# Design review: a minibinder against B1L550

The starting design is an 89-residue minibinder, built from four strands and a helical region, that rests its fourth strand and first helix against the target, UniProt entry B1L550. All structures and all changes in binding described here are computed, not measured.

Target sequence: MRLPEELLERARDIHSEAPSHRIKLDRVGSFGLKVPVEFKGFLLLAEADVWVSLPEGRRGVDLSRQVEAIYELSNPPKDPFSLCREAAISLLEKLNYADSSGVSIRFDAPLQDGESLKYYGVEISSIASDEIINKIRVEILGMTACPCTAELIRAYKSSEIAATHTQRSLGILEVSTKAEHPDPDKLASIIERAMSSPLRTYTKRPDEGGLVIRSLSNARLAEDVVREMIHLFLEEFGHLPEDTHILAAVRSMESVHMHDIYAERSFSLDEIRKEISSH

Starting binder sequence: SEFTVEAERNGVRVTITVTRDGEEIRVTVEIEKDGKRIRFLYTFTSPEKLEKILKEILRIIRLFGADPEEVKRLIEEARRLAEEILERL

This is the structural model for those sequences.
């Protein structure tokens, strides 16, 4: 049923009224929107959140205009990074009472793995005000091998047995910057190279043996995985603005324990360069 | 070195600044409409990214209702200046 449009002339505009309690709100939006995106030739289903700030003198947000803004830009499907930034800017322009806007987009990114695919988690956001802050979080699983147990077993047998426990570990890189979003594949590659070995979708026995040998030859503490992630990040992305913020983390699902191990470091590019140069 | 291109029409002012320092190219865009300003930044070391960046800037400027012909002229001038900087180094 469609109501007559002439009723719009008689109805109050509730959204533009002042509220009973004049309190500004930081985020008012529509969350969990399904949007199509095009990423490296793949058509993916992503999930998006959109929001704006609401000044203390305005009662409500035009929520249908928020949803319209991102859906207009998502048809035809396009690159999720451009969609994220353009939608954040469009929201701020269309909802001119807001001081800021934001968009987040989440999807599983495909990555070539021999003749098949594997996937890693990506979440991007853009916050627009008088400037734009772009954030990306990448999560990918890898294999880690414990160097402490490896050394103990080497000492026990002295020459001929290489053994240690291996486990899946979740690597995390999160970057917040005024520049455009970093390439998620490069971030995923940094995480995988910092691990003892990448994980594969499947292996046959000769390849599986090689994967295990690789991980044993590259055994690393969780702490050193984080350090290696930081080192590799600085090599690839040292050109980003100095106030860029990074979080590097590993959660290791240790195969010999009932609990996980976690290591993390957050820093700005300015901060970490000063720390490294002081040694 | 630094090059700036500016256009203003129909209450929309757009400024694009292209800067090179060593191997890094920075493109800063400032859009002002109705007293509100937004500024955003691109950094890159590969000239092949320039075309993609300029296309995105074009789409963003059009969201503000800027004159299509002025925006095209502005983008082409910014492209020319950026290519000259890249060619000299």
């Amino acid at each position: 049923m469609r109501l007559p449009e002439e009723l719009l002339e008689r109805a109050r505009d509730i959204h533009s009224e002042a509220p009973s309690h004049r309190i500004k709100l930081d985020r008012v939006g529509s969350f969990g929107l399904k949007v199509p995106v095009e990423f490296k030739g793949f058509l993916l289903l992503a999930e998006a959140d959109v929001w704006v700030s609401l000044p203390e003198g305005r009662r409500g947000v035009d929520l249908s205009r928020q949803v319209e803004a991102i859906y207009e830009l998502s048809n035809p499907p396009k690159d999720p990074f451009s969609l994220c930034r353009e939608a954040a800017i469009s929201l701020l322009e269309k909802l001119n009472y807001a001081d800021s806007s934001g968009v987040s987009i989440r999807f599983d990114a495909p990555l070539q793995d021999g003749e098949s695919l594997k996937y890693y988690g990506v979440e991007i956001s853009s916050i627009a005000s008088d400037e734009i802050i772009n954030k990306i979080r990448v999560e990918i699983l890898g294999m880690t091998a414990c160097p402490c147990t490896a050394e103990l077993i080497r000492a026990y047998k002295s020459s001929e047995i290489a053994a240690t426990h291996t486990q899946r570990s979740l690597g995390i890189l999160e970057v917040s910057t005024k520049a455009e979003h970093p390439d998620p594949d490069k971030l995923a590659s940094i995480i995988e190279r910092a691990m003892s070995s990448p994980l594969r979708t499947y292996t046959k026995r000769p390849d599986e043996g090689g994967l295990v040998i690789r991980s044993l030859s590259n055994a690393r503490l969780a702490e050193d995985v984080v350090r290696e992630m930081i080192h590799l990040f600085l090599e690839e992305f040292g050109h980003l603005p100095e106030d860029t913020h990074i979080l590097a983390a590993v959660r290791s699902m240790e195969s010999v324990h009932m609990h996980d191990i976690y290591a993390e470091r957050s820093f700005s590019l300015d901060e970490i360069r000063k720390e490294i140069s002081s040694h | 070195s630094e090059f700036t291109v500016e256009a203003e029409r129909n209450g929309v002012r757009v400024t694009i600044t292209v800067t090179r320092d060593g191997e890094e190219i920075r493109v800063t865009v400032e859009i002002e409409k109705d007293g509100k300003r937004i500024r955003f930044l691109y950094t890159f070391t590969s000239p092949e990214k320039l075309e993609k960046i300029l296309k995105e800037i074009l789409r963003i400027i059009r969201l503000f209702g800027a004159d299509p012909e002025e925006v095209k002229r502005l983008i082409e001038e910014a492209r020319r200046l950026a290519e000259e900087i890249l060619e000299r180094l």

Binder residues I38, F40, I60 and F64 form a hydrophobic cluster over target I89 and I132. Binder R39 pairs its backbone with target D130, while binder K33, K49, E56 and R59 form salt bridges with target E93, E180, R85 and E86, respectively.

Every mutation is in the binder. Each variant is built on and compared with the reference, the best design so far.

## 1. E24Y

If E24Y is applied, predicted binding stays flat. The glutamate, on strand 3, only grazes target H239, whereas the tyrosine lies against it and forms a hydrogen bond. The added contact brings no clear benefit, and the reference stands.

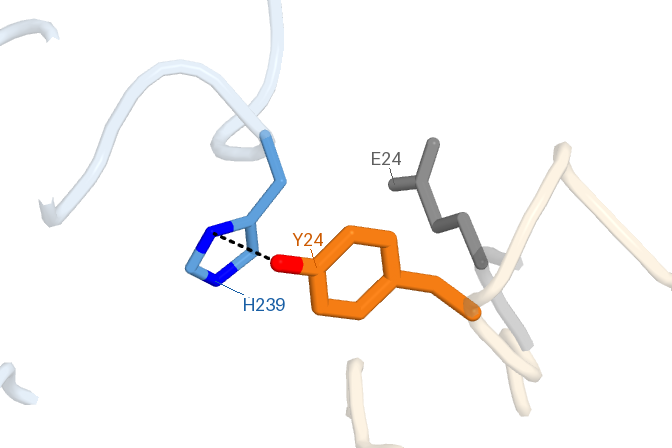
E24Y beside target H239, with the old side chain gray, the new one orange and target residues blue. The close-ups each come from a single predicted structure, whose polar contacts are dashed; only those that persist from model to model count as bonds in the text.

## 2. L58A/R62A

For L58A/R62A, the prediction is greatly enhanced binding. Neither helix position holds a steady target contact before or after, so contacts do not explain the gain. Alanine favors helices and may help the fold. This variant becomes the reference.

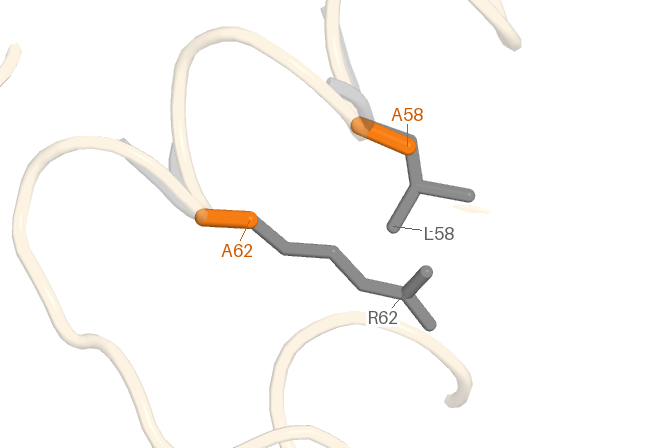
L58A/R62A, with no target residue close enough to draw.

## 3. K33S/T43Y/F64H

As far as predicted binding goes, K33S/T43Y/F64H is severely detrimental. In the reference, binder K33 pairs with target E93, T43 makes a backbone hydrogen bond to target E180, and F64 covers target I89 and E93. The variant cannot be placed reliably and is dropped. Losing both a salt bridge and hydrophobic cover is a plausible cause, though no mutation is isolated.

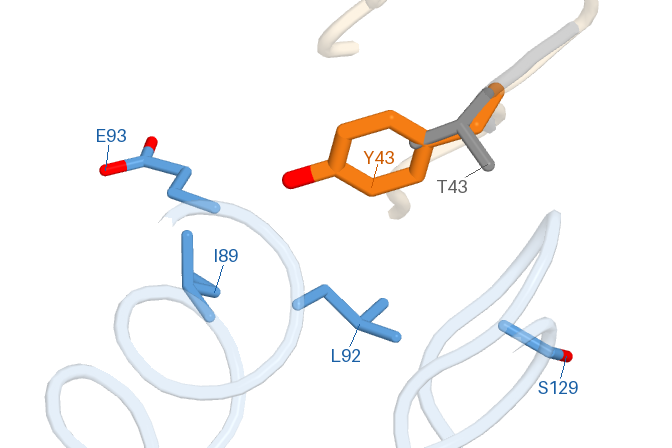
T43Y near target I89, L92, E93 and S129, with the old binder laid onto the new pose.

## 4. A7F/A58E/A62R

With A7F/A58E/A62R, binding is expected to rise slightly. None of these positions engages the target steadily. Elsewhere, binder R37 gains a salt bridge to target D130, and binder K49 loses its bridge to target E180. Since R62 returns, the earlier gain may owe more to removing L58. All three mutations carry forward.

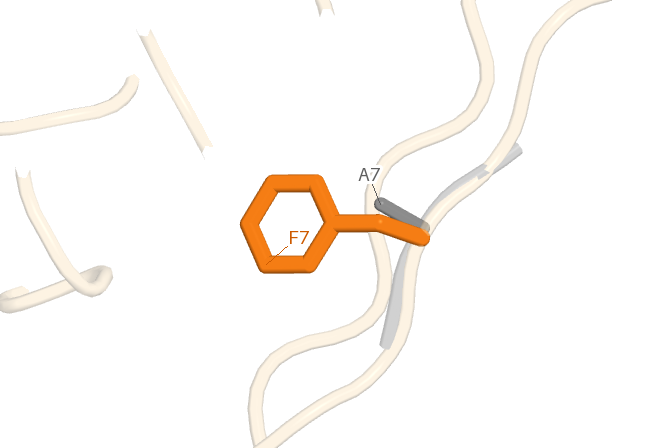
A7F, with no target residue nearby.

## 5. K36V/Y42D/L63T

The computed call on K36V/Y42D/L63T is sharply reduced binding. Binder K36 normally hydrogen-bonds to the backbone of target N96 and A98, while Y42 and L63 rest on target E180 and S90. Valine cannot donate those bonds, and aspartate may repel E180, but without a dependable pose these remain inferences. The reference is kept.

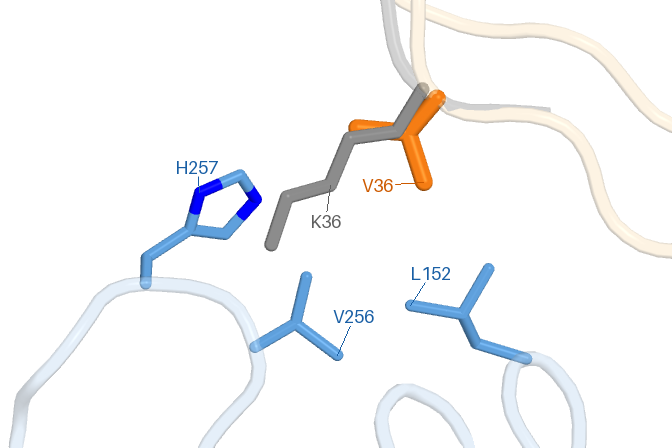
K36V near target L152, V256 and H257, with the old binder superimposed on the new pose.

## 6. F7A/F64W

For modelled binding, F7A/F64W is neutral. Position 7 remains off the interface. Tryptophan keeps the phenylalanine's contacts with target I89 and E93, reaches L92 and hydrogen-bonds to the I89 backbone. Losses elsewhere, including binder L63 against target S90, may offset this. Neither mutation is retained.

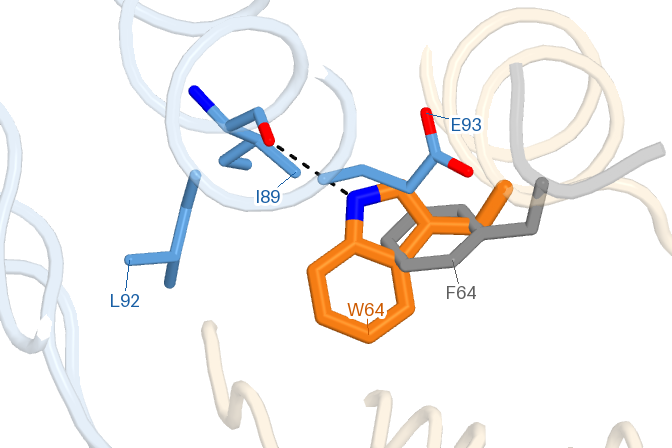
F64W with target I89, L92 and E93.

## 7. R20V/E23K

If R20V/E23K is introduced, predicted binding goes down. Neither position has steady target contact in either design, so the effect is presumably indirect. Binder K52 loses its salt bridge to target D79 and binder E24 leaves target H239, although binder T43 gains contacts. The reference stays.

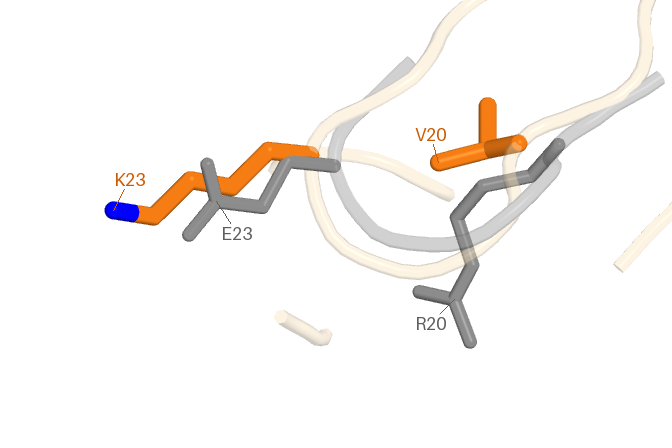
R20V/E23K, with no target residue within drawing range.

## 8. F7A/V14I/V27I

For F7A/V14I/V27I, the prediction is much weaker binding. The original residues, on strands 1 to 3, make no lasting target contact, and the variant's contacts are unknown. A larger side chain could disturb the binder's own packing. The variant is set aside.

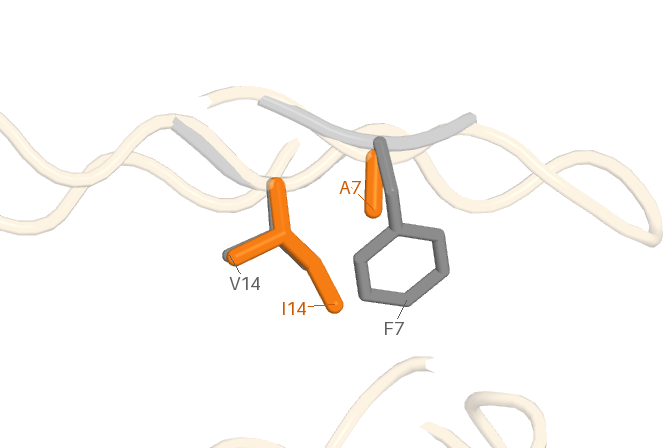
F7A and V14I, with the old binder laid onto the new pose and no target residue nearby.

## 9. T43V

As far as computed binding goes, T43V is slightly beneficial. This strand 4 position keeps its backbone hydrogen bond to target E180 and now also nestles against target A179 and H239. Valine replaces threonine's hydroxyl with a methyl while preserving the branched shape that strands favor, which suggests a preference for a compact nonpolar group. T43V joins the reference.

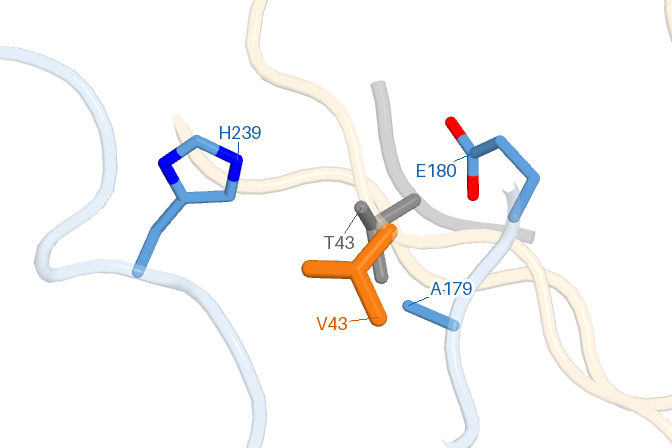
T43V with target A179, E180 and H239.

## 10. K36R/L41M

With K36R/L41M, binding is expected to stay level. Arginine preserves the hydrogen bonds to the backbone of target N96 and A98 and adds contact with L92. Methionine trades the leucine's contact with target A179 for K178. The pair is not adopted.

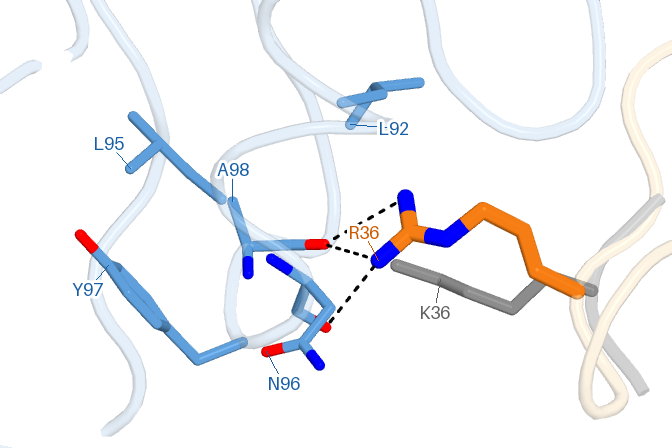
K36R with target L92 and loop residues L95 to A98.

## 11. K36R/F44I

The predicted call on K36R/F44I is slightly enhanced binding. Arginine again keeps the loop hydrogen bonds and reaches target L92. Binder F44 only brushes target E180 and H239, and isoleucine gives up even that, while binder K49 settles against E180. The contrast with variant 10 could mean that F44I helps or that L41M cancels a benefit of arginine. Both K36R and F44I carry forward.

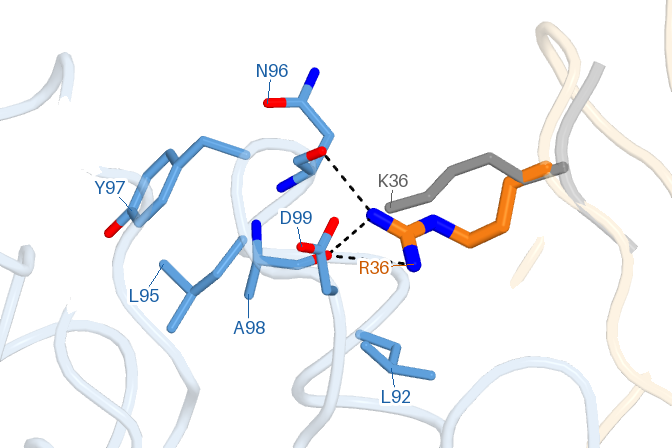
K36R with target L92 and loop residues L95 to D99.

## 12. L63M/A66V

In terms of predicted binding, L63M/A66V is neutral. Leucine touches target S90, and the longer methionine also reaches L73 and E86. Loop position 66 makes no steady contact either way. Despite the wider footprint, the reference is unchanged.

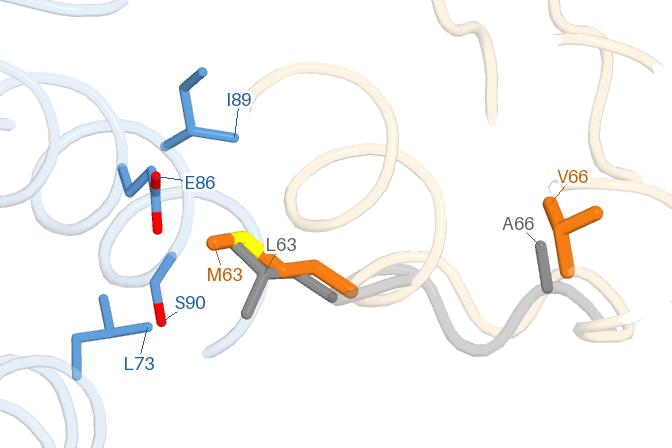
L63M/A66V with target L73, E86, I89 and S90.

## 13. R37H/I38H/E56Y

If R37H/I38H/E56Y is applied, modelled binding falls steeply. Binder R37 is peripheral, but I38 sits on target I89, and E56 hydrogen-bonds to target S82 and pairs with R85. No trustworthy pose emerges, and the variant is discarded. A polar ring in the hydrophobic cluster and the lost charge pair are both plausible causes.

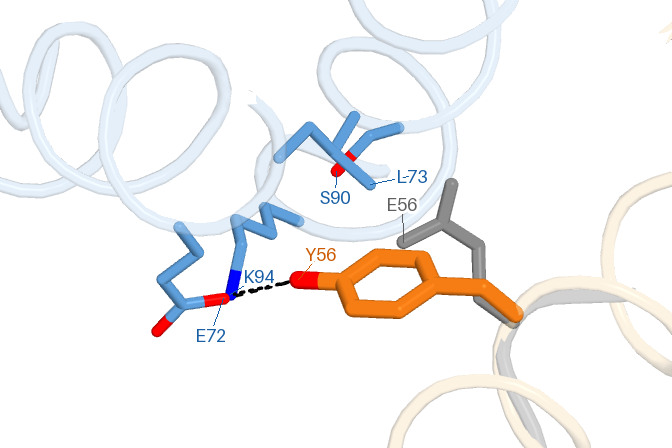
E56Y near target E72, L73, S90 and K94, with the old binder overlaid on the new pose.

## 14. E30T

For E30T, the prediction is essentially no change in binding. Neither side chain engages the target from this strand 3 position. Binder I38 gains contact with target I132, while binder R26 loses its hydrogen bond to the backbone of target H239. The reference holds.

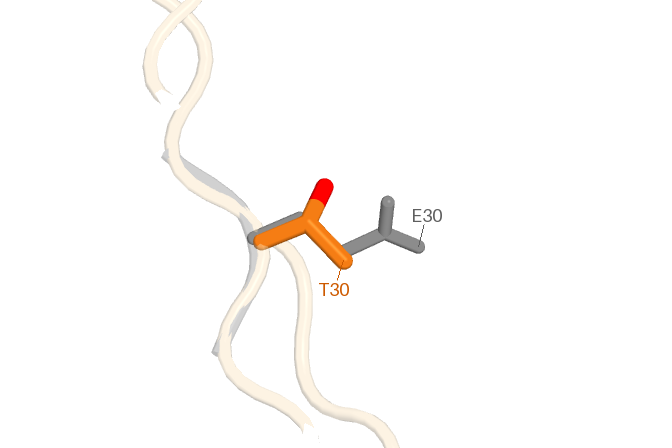
E30T, with no target residue close enough to show.

## 15. R20V

As far as expected binding goes, R20V is neutral. Position 20 stays off the interface, while binder I38 shifts from target I89 to I132 and binder V43 leaves target H239. This points to E23K, alone or in combination, as the liability in variant 7, although the reference has since changed. R20V is not kept.

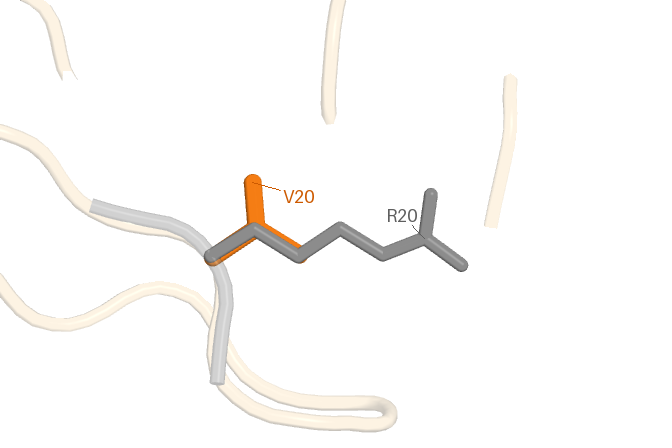
R20V, with no target residue in range.

## 16. F7A/V14I/T19E

With F7A/V14I/T19E, predicted binding stays flat. None of the three positions contacts the target steadily, though binder R26 and V43 lose contact with target H239. Because F7A and V14I are tolerated here, V27I is the likeliest culprit in variant 8, perhaps together with V14I. The reference remains.

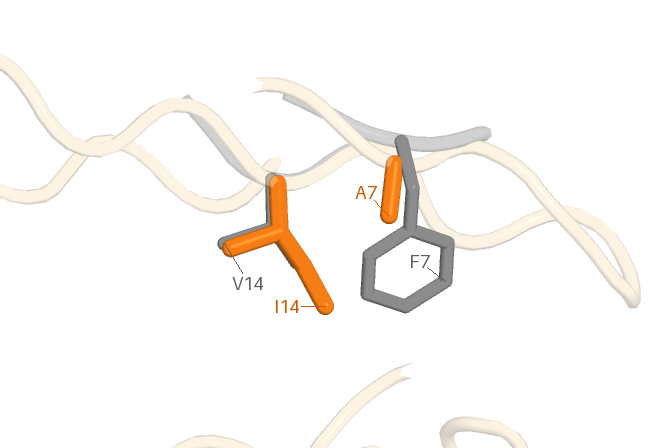
F7A and V14I, with no target residue near enough to draw.

## The resulting design and what the target favors

The best design is variant 11, which differs from the start by A7F/K36R/T43V/F44I/L58E and is predicted to bind far better, with a confidently modelled interface.

Final binder sequence: SEFTVEFERNGVRVTITVTRDGEEIRVTVEIEKDGRRIRFLYVITSPEKLEKILKEIERIIRLFGADPEEVKRLIEEARRLAEEILERL

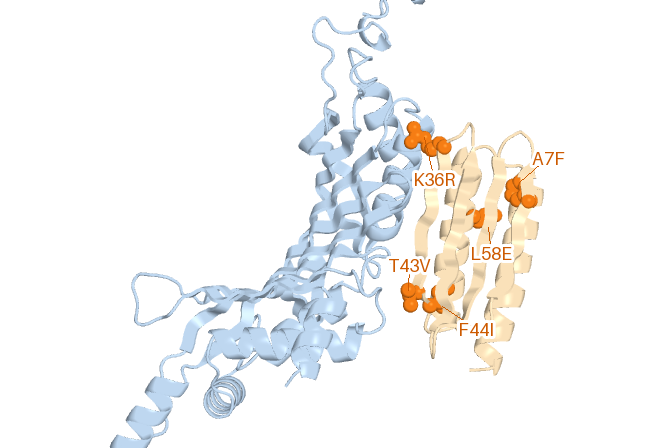
The final complex, with the target pale blue, the binder pale orange and side chains that differ from the start as orange spheres.

The predictions favor a hydrophobic center, with binder I38, F40, I60 and F64 around target I89 and L63 on neighboring S90. Charged partners border it: binder K33 for target E93, E56 for R85, R59 for E86 and K49 for E180. Strand 4 supplies backbone hydrogen bonds to target D130 and E180. It does best with a compact nonpolar valine at position 43 and a long hydrogen-bond donor, arginine or lysine, at position 36 to reach the backbone of target N96 and A98.

The predictions disfavor combinations that strip these polar anchors while putting polar side chains at binder positions 38, 63 or 64, though individual blame is unresolved. Larger residues at positions 24, 63 and 64 add contacts without a clear predicted gain. Positions away from the interface also deserve attention: E23K and V27I are suspect, and the largest predicted improvement comes with changes at helix positions 58 and 62, which make no steady contact with the target.